The target was a type II toxin-antitoxin system death-on-curing family toxin from Roseobacteraceae.

Target sequence: MIFEANLEEDGEIVFLTFEDIEFIHNLALIEGGRTGELKTSDLQSALGRPLNYHQYDNQNDLIRLAAVLWHGVSEAHGFVDGNKRTAMLAALAFLEANGIELDSKISSWQPGFFVDTSYQQRKFNIDTLDHYLRTHCRWIAE

Starting nanobody, numbered sequentially along its chain: DVQLVESGGGLVQPGGSLRLSCAASESISNFLFLAWYRQGPGEQRELVAVIQRSGFPIYADSVKGRFTISRDNAKNMVYLLMSNLRPEDTAVYYCNRQDRAPWGQGTQVTVSS

Here is the predicted structure of the unmutated complex.
Amino acid sequence: MIFEANLEEDGEIVFLTFEDIEFIHNLALIEGGRTGELKTSDLQSALGRPLNYHQYDNQNDLIRLAAVLWHGVSEAHGFVDGNKRTAMLAALAFLEANGIELDSKISSWQPGFFVDTSYQQRKFNIDTLDHYLRTHCRWIAE
Amino acid sequence: DVQLVESGGGLVQPGGSLRLSCAASESISNFLFLAWYRQGPGEQRELVAVIQRSGFPIYADSVKGRFTISRDNAKNMVYLLMSNLRPEDTAVYYCNRQDRAPWGQGTQVTVSS
């Protein structure tokens, strides 16, 4: 399915701010875990990568940009706890801000199971995340 | 600054139900996250439930299966349906956008026999 932004009709792509990621991290810890940031500059770099791909590589595919964000935040290890879940929630929030959602009523455990399986199989990479999001997301209905 | 006004609190017996409402002063359609928080006597304010723009909810473990958050973008409303209430759910409940000032006055929920 095609998930390219329509910049003429929908306006510019909405990218997450650092304040957004801090709130998302609090969500990731709602079930427990310690707060705190360890590698703030690495986290800021990860947040900037989707914008750089959009600006310098003309990337308008929203799923691809979300996969870049997901991978970057997860690998930055910018927080004490909750980095993987923060990264997942950030990718989903980015997509939602741009009119894309996970297929409704997908079990809340399903994305977490995918992440764990991908790490166990050494397949946690941007292409795998892109494929997962592309097969499980849809445009938000009007 | 968006202003959020909470209502619907009250006194209820254990096992009972309440529906909290939150009215926003401006359109909530573009808000990525809206949340309910609560603050018990002498406690810090804690996150209870979050709803994303799409309607996808996230809950604290202590309320999973008992509370349901929802939003009605057309009416600029956020709701919290609380079921099977327990004494430990007693608190002032607040509606907020992403843990940002200003905070409303909240609505008191009291669960006692």

Every structure and every judgment of binding came from computation rather than measurement.

## Step 1: Positions 54, 56 and 101

The binder received p.Ser54Gly and p.Phe56Thr in CDR2 and p.Ala101Glu in CDR3. Ser54 had hydrogen-bonded to target Glu96 and touched target Glu101, while the other two had no steady partners. The predicted effect on binding was a probable improvement, and this variant became the parent.

Gly54 kept a backbone hydrogen bond to target Glu96, Gly55 added another, and Thr56 bonded to it through both backbone and side chain. Binder Glu101 made no steady contact. Elsewhere, binder Arg100 reached target Glu19, Phe33 and Val50 lost target Leu27, and Arg53 lost its bond to the Glu96 backbone. Gathering donors around the glutamate may have outweighed these losses, although no mutation was tested alone.

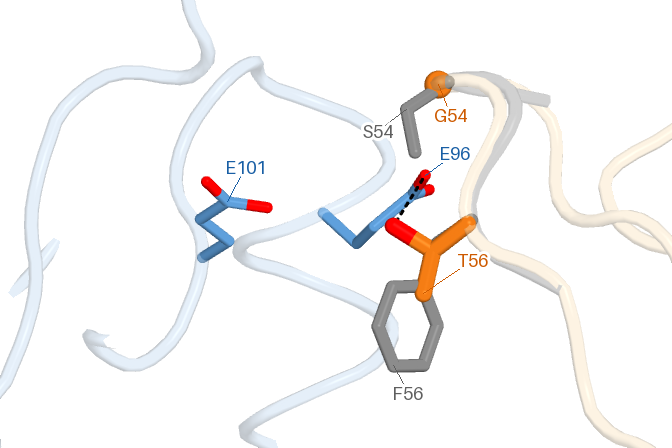
The sites of p.Ser54Gly and p.Phe56Thr, with old side chains gray, new ones orange, and target Glu96 and Glu101 blue. In every panel, a dashed line is a polar contact in that particular model; the text counts only contacts that most of the models share.

## Step 2: Positions 33 and 56

The mutation p.Phe33Leu replaced a CDR1 ring lying against target Phe23 and Ile24, and p.Thr56Arg replaced a hydrogen-bonding partner of target Glu96. With both present, the binder's hold was predicted to loosen greatly.

No reliable binding arrangement emerged. Arginine complements glutamate in charge, but its length may have been a poor substitute for threonine's short reach, and leucine offered less surface than phenylalanine.

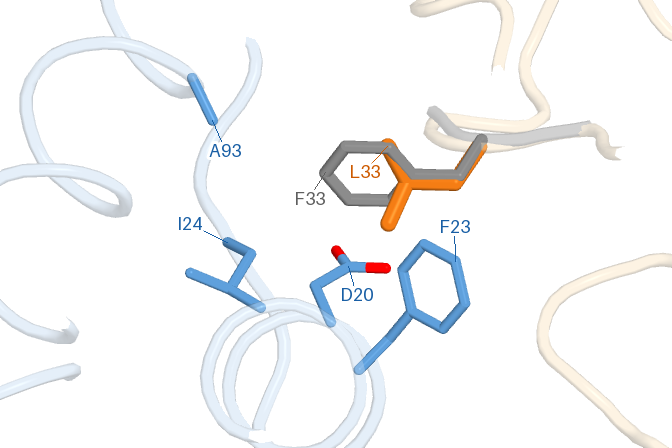
The site of p.Phe33Leu with target Asp20, Phe23, Ile24 and Ala93.

## Step 3: Positions 33, 54 and 56

Next came p.Phe33Tyr, at the contact with target Phe23 and Ile24, together with p.Gly54Asp and p.Thr56Val, at two residues bonded to target Glu96. When these were introduced, the modelled complex was much weaker than the parent's.

The binder could not be placed with confidence. Aspartate plausibly repelled Glu96, while valine lacked threonine's hydroxyl; the part played by tyrosine could not be separated.

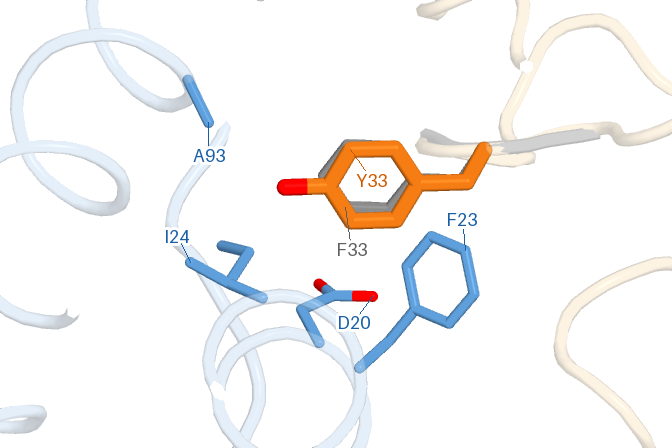
The site of p.Phe33Tyr with target Asp20, Phe23, Ile24 and Ala93.

## Step 4: Positions 52 and 58

In CDR2, p.Gln52Met changed a residue resting on target Glu96, and p.Ile58Val changed one that only grazed target Leu27. The pair rendered the binder more potent in predicted binding and was carried into the new parent.

Met52 touched target Leu89 and Ala93 as well as Glu96, and Val58 met target Leu27 and Ile30. Binder Val50, Arg53 and Ala60 also gained contacts, although Gly55 and Thr56 lost their backbone bonds to Glu96. Flexible, nonpolar methionine probably suited this largely hydrophobic helical surface, and the smaller valine may have let the binder settle closer.

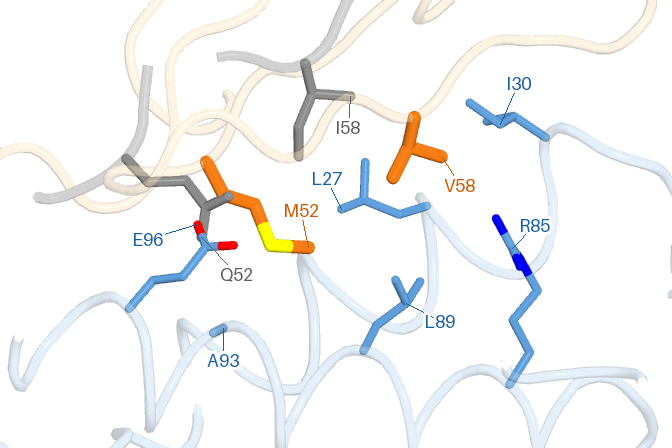
The sites of p.Gln52Met and p.Ile58Val with target Leu27, Ile30, Leu89, Ala93 and Glu96.

## Step 5: Positions 52, 53 and 54

This step combined p.Met52Asn, p.Arg53Tyr and p.Gly54His. All three old residues had contacted target Glu96, with Met52 also reaching target Leu89 and Ala93, and Arg53 bonding to the backbone of target Ala97. The computed verdict was a probable impairment, and a large one.

No dependable complex was obtained. Losing methionine's nonpolar reach while crowding two rings into the loop could explain this.

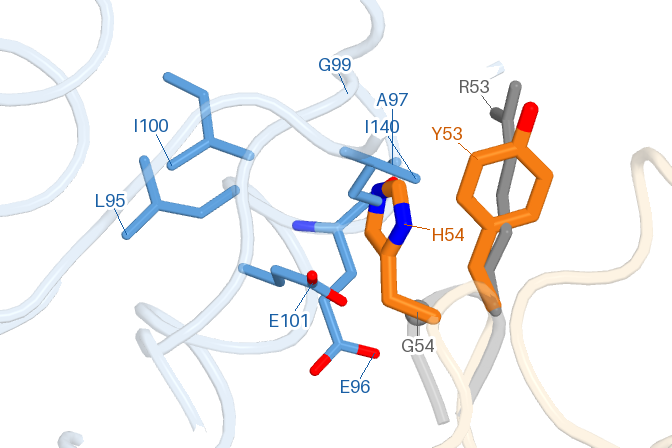
The sites of p.Arg53Tyr and p.Gly54His with target Glu96, Ala97, Glu101 and Ile140.

## Step 6: Positions 33 and 59

Here p.Phe33Tyr accompanied p.Tyr59Pro. In this parent, Phe33 nestled among target Phe23, Ile24, Leu27 and Ala93, whereas Tyr59 merely brushed target Ile30 and Glu31. Provided both mutations were present, the hold was expected to loosen sharply.

The binder's position was uncertain. A hydroxyl may have been costly in the nonpolar site, and proline may have distorted the binder's backbone.

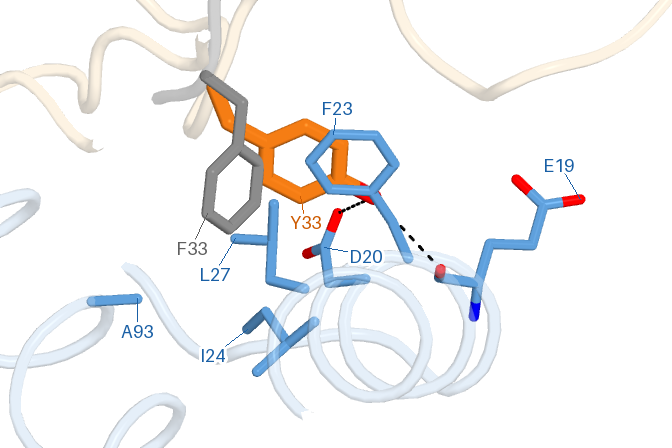
The site of p.Phe33Tyr with target Phe23, Ile24, Leu27 and Ala93.

## Step 7: Positions 33 and 54

The mutations p.Phe33Tyr and p.Gly54Glu altered the same nonpolar contact and the glycine bonded to target Glu96. On their introduction, the predicted complex became far weaker.

The binder adopted a different orientation, with Tyr33 touching only target Phe23 and Leu27, and Glu54 lying against target Ser108. Repulsion between the new carboxylate and Glu96 may have encouraged the shift.

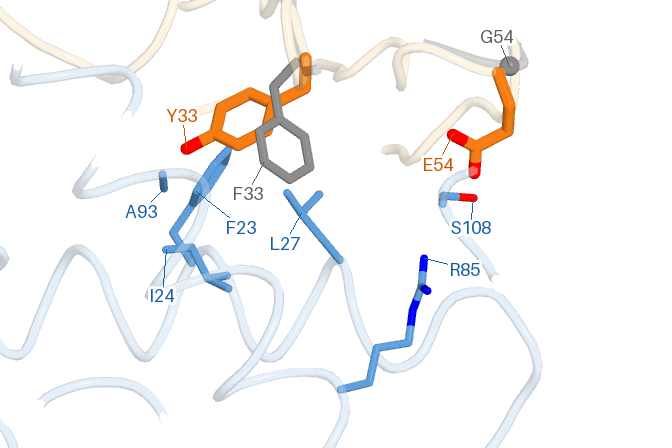
The sites of p.Phe33Tyr and p.Gly54Glu with target Phe23, Ile24, Leu27, Ala93 and Ser108.

## Step 8: Positions 33, 54 and 59

The mutation p.Phe33Asn removed the ring beside target Phe23, p.Gly54Ala added a methyl group near target Glu96, and p.Tyr59Ser shortened a residue skimming target Ile30 and Glu31. Together they left the binder much less potent in predicted binding.

No credible interface was found. Small, polar asparagine was unlikely to fill the ring's space, though the other mutations may have contributed.

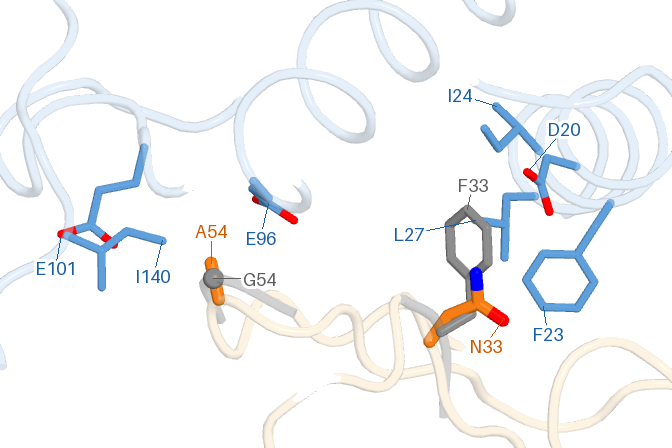
The sites of p.Phe33Asn and p.Gly54Ala with target Phe23, Ile24, Leu27 and Glu96.

## Step 9: Positions 32, 33 and 59

The binder received p.Leu32Lys, p.Phe33His and p.Tyr59Pro. Leu32 had touched target Ala93 and Ala97, next to the Phe33 site, while Tyr59 lay at the margin. The prediction was a probable impairment of considerable size.

The complex could not be modelled reliably. Two polar side chains facing a mostly nonpolar surface offered one explanation, and proline's rigid backbone another.

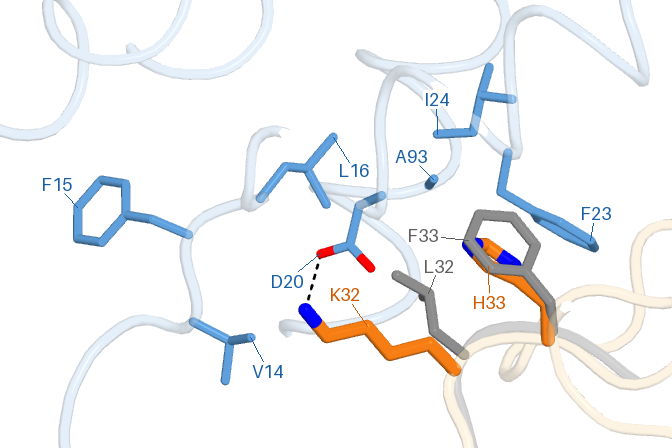
The sites of p.Leu32Lys and p.Phe33His with target Leu16, Asp20, Phe23, Ile24 and Ala93.

## Step 10: Positions 32 and 33

With p.Leu32Pro and p.Phe33Leu, both CDR1 residues touching target Ala93 changed but stayed nonpolar. With these in place, the binder's grip was predicted to slacken greatly.

Pro32 retained only target Ala97, and Leu33 only target Phe23. Binder Met52 moved from target Leu89 to Leu92. Hydrophobicity alone was apparently insufficient, and side-chain size or loop shape probably mattered too.

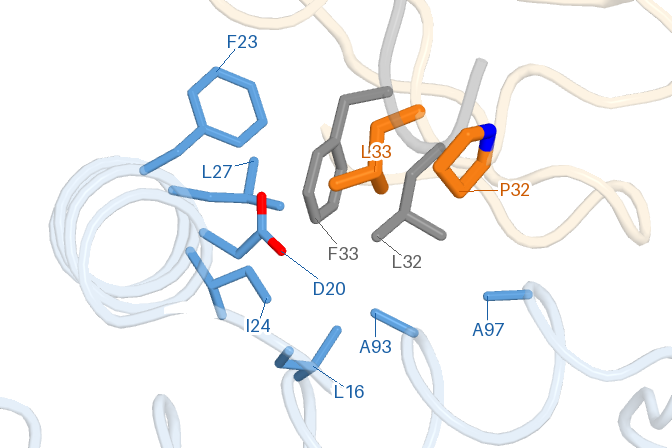
The sites of p.Leu32Pro and p.Phe33Leu with target Phe23, Ile24, Leu27, Ala93 and Ala97.

## Step 11: Positions 32 and 98

The mutation p.Leu32Val shortened the side chain against target Ala93 and Ala97, while p.Gln98Lys replaced a CDR3 residue that hydrogen-bonded to target Asp20 and touched target Phe23. When both were introduced, the computed complex was much weaker.

Lys98 formed a salt bridge with Asp20 and still touched Phe23, but Val32 lost Ala93, and binder Met52 and Arg53 also lost packing. The salt bridge may not have repaid those losses and the cost of stripping water from its charges.

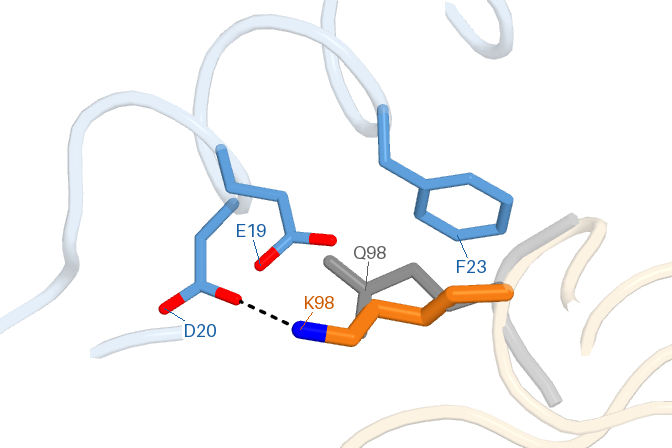
The site of p.Gln98Lys with target Glu19, Asp20 and Phe23.

## Step 12: Positions 53 and 98

Here p.Arg53Lys changed a neighbour of target Glu96 and Ala97, and p.Gln98Trp changed the partner of target Asp20 and Phe23. They rendered the binder less potent in modelled binding.

Lys53 hydrogen-bonded to both Glu96 and Ala97. Trp98 kept Phe23 but lost the bond to Asp20, and binder Met52 left target Leu89. The missing polar contact was a plausible contributor.

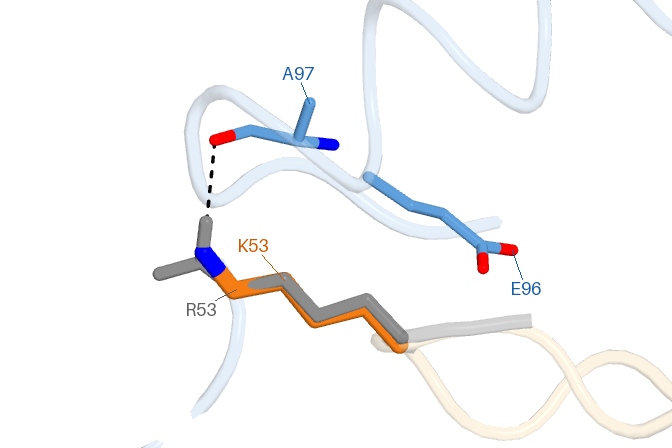
The site of p.Arg53Lys with target Glu96 and Ala97.

## Step 13: Positions 33, 50 and 99

This step joined p.Phe33Ile, p.Val50Ile and p.Asp99Tyr. Binder Phe33 and Val50 had shared target Phe23 and Leu27, while Asp99 scarcely reached Phe23. The forecast for binding was a probable, severe impairment.

No trustworthy contacts could be assigned. Reshaping two adjoining nonpolar side chains may have spoiled their fit against the helix, and the effect of Tyr99 remained unknown.

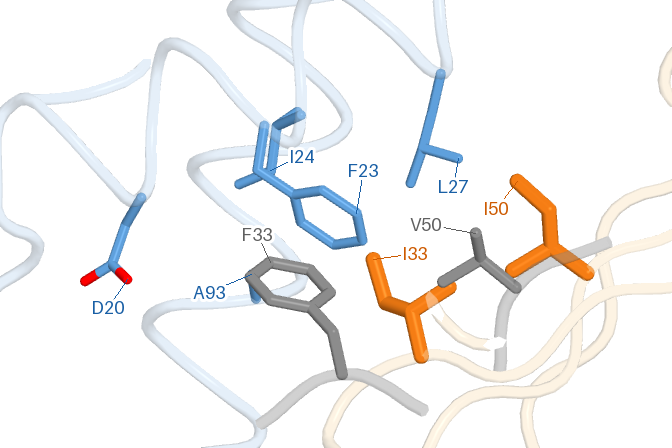
The sites of p.Phe33Ile and p.Val50Ile with target Phe23, Ile24, Leu27 and Ala93.

## Step 14: Positions 33, 50 and 53

The mutations p.Phe33Tyr and p.Val50Thr added hydroxyls to residues facing target Phe23 and Leu27, and p.Arg53His altered the contact with target Glu96 and Ala97. Provided all three were present, the hold was expected to loosen markedly.

The binder found no convincing placement. Burying hydroxyls without partners is costly and may have contributed, as may histidine's shorter reach.

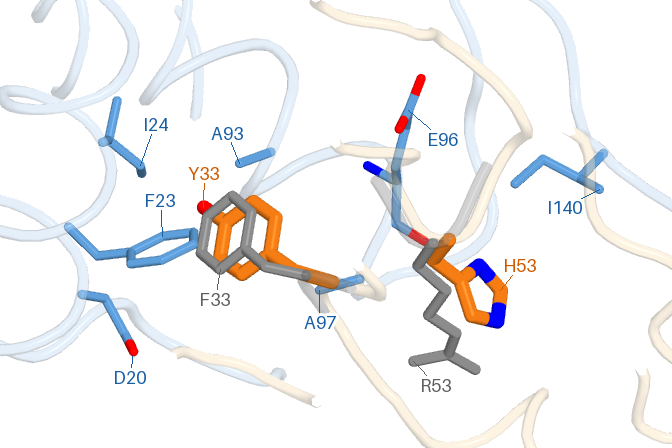
The sites of p.Phe33Tyr and p.Arg53His with target Phe23, Ile24, Ala93, Glu96 and Ala97.

## Step 15: Positions 33 and 50

The binder residues sharing target Phe23 and Leu27 then underwent p.Phe33Ser and p.Val50Ile. Once these were introduced, the predicted complex was far weaker.

Its geometry remained unresolved. An extra carbon at position 50 presumably could not make up for an entire ring.

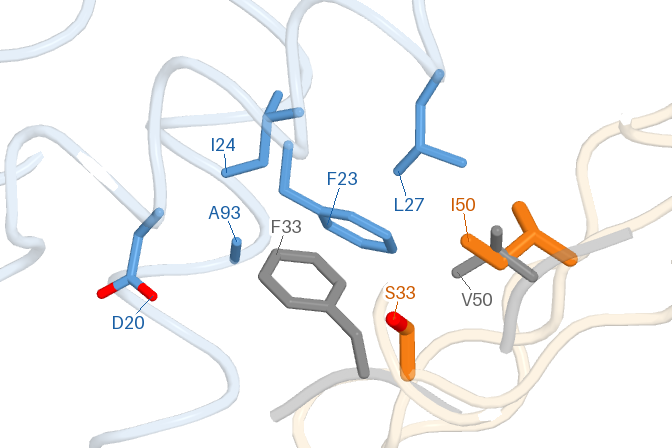
The sites of p.Phe33Ser and p.Val50Ile with target Phe23, Ile24, Leu27 and Ala93.

## Step 16: Positions 32 and 100

The mutation p.Leu32Phe enlarged the residue against target Ala93 and Ala97, and p.Arg100Trp replaced one in faint contact with target Glu19. The pair made the binder far less potent in computed binding.

No reliable structure was available to explain why. Either ring may have been too bulky, and tryptophan also removed a positive charge near acidic target residues.

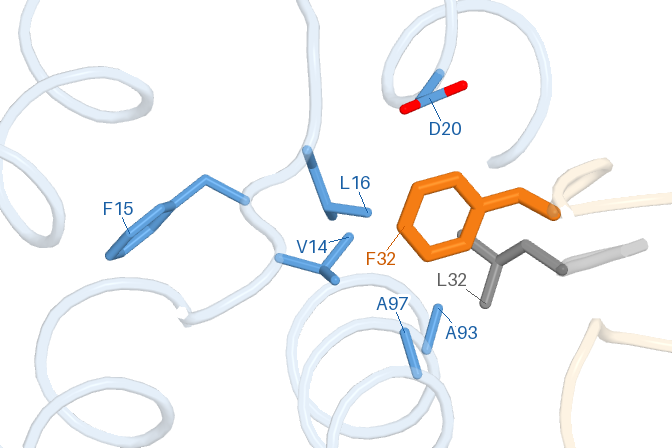
The site of p.Leu32Phe with target Leu16, Asp20, Ala93 and Ala97.

## Step 17: Positions 32 and 59

The binder received p.Leu32Asn, at its contact with target Ala93 and Ala97, and p.Tyr59Leu, at its glancing contact with target Ile30 and Glu31. The predicted result was a probable improvement, and both mutations were kept.

Asn32 only brushed target Leu16, Asp20 and Ala97, and Leu59 stayed peripheral. Binder Phe33 gained target Asp20, binder Leu47 gained target Phe23, and Met52 exchanged target Leu89 for Leu92. The new residues' own contacts did not explain the gain, which may have come from a small resettling of their neighbours.

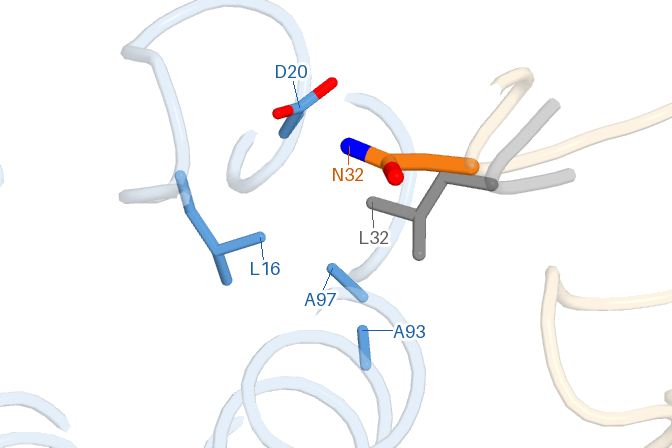
The site of p.Leu32Asn with target Leu16, Asp20, Ala93 and Ala97.

## The resulting design

The best design came from step 17 and was predicted to bind far better than the starting nanobody. It carried p.Leu32Asn, p.Gln52Met, p.Ser54Gly, p.Phe56Thr, p.Ile58Val, p.Tyr59Leu and p.Ala101Glu, and its interface was modelled with confidence.

Final sequence: DVQLVESGGGLVQPGGSLRLSCAASESISNFNFLAWYRQGPGEQRELVAVIMRGGTPVLADSVKGRFTISRDNAKNMVYLLMSNLRPEDTAVYYCNRQDREPWGQGTQVTVSS

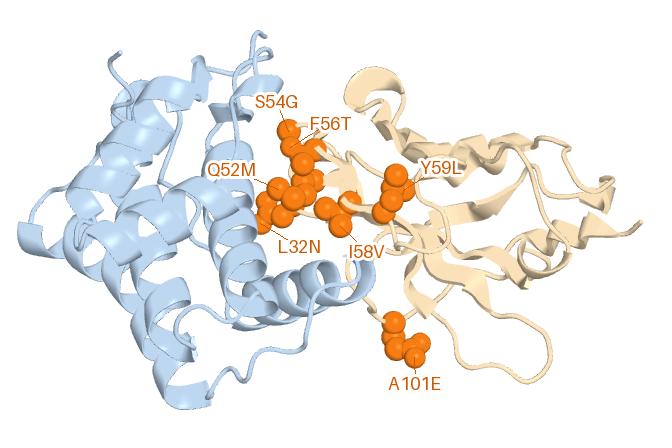
The whole complex, with the target pale blue, the binder pale orange and side chains that differ from the start as orange spheres.

The predictions favored a nonpolar centre, with binder Phe33, Leu47, Val50, Val58 and Ala60 covering target Phe23, Ile24, Leu27 and Ile30, and Met52 reaching target Leu92 and Ala93. Every variant that replaced Phe33 fared much worse, although each also carried other mutations.

Around that centre, they favored polar partners for the target's acids: the Gly54 and Gly55 backbones and the Thr56 hydroxyl for Glu96, Gln98 for Asp20, and Arg100 in a salt bridge with Glu19. Binder Arg53 lay against target Glu96 and Ala97, and binder Asp61 made a backbone hydrogen bond with target Ile30, while position 32 did not need to be hydrophobic. Within the combinations tried, the predictions argued against larger or acidic residues at binder position 54, loss of the hydroxyl at 56, proline at 32 or 59, and lysine or tryptophan at 98.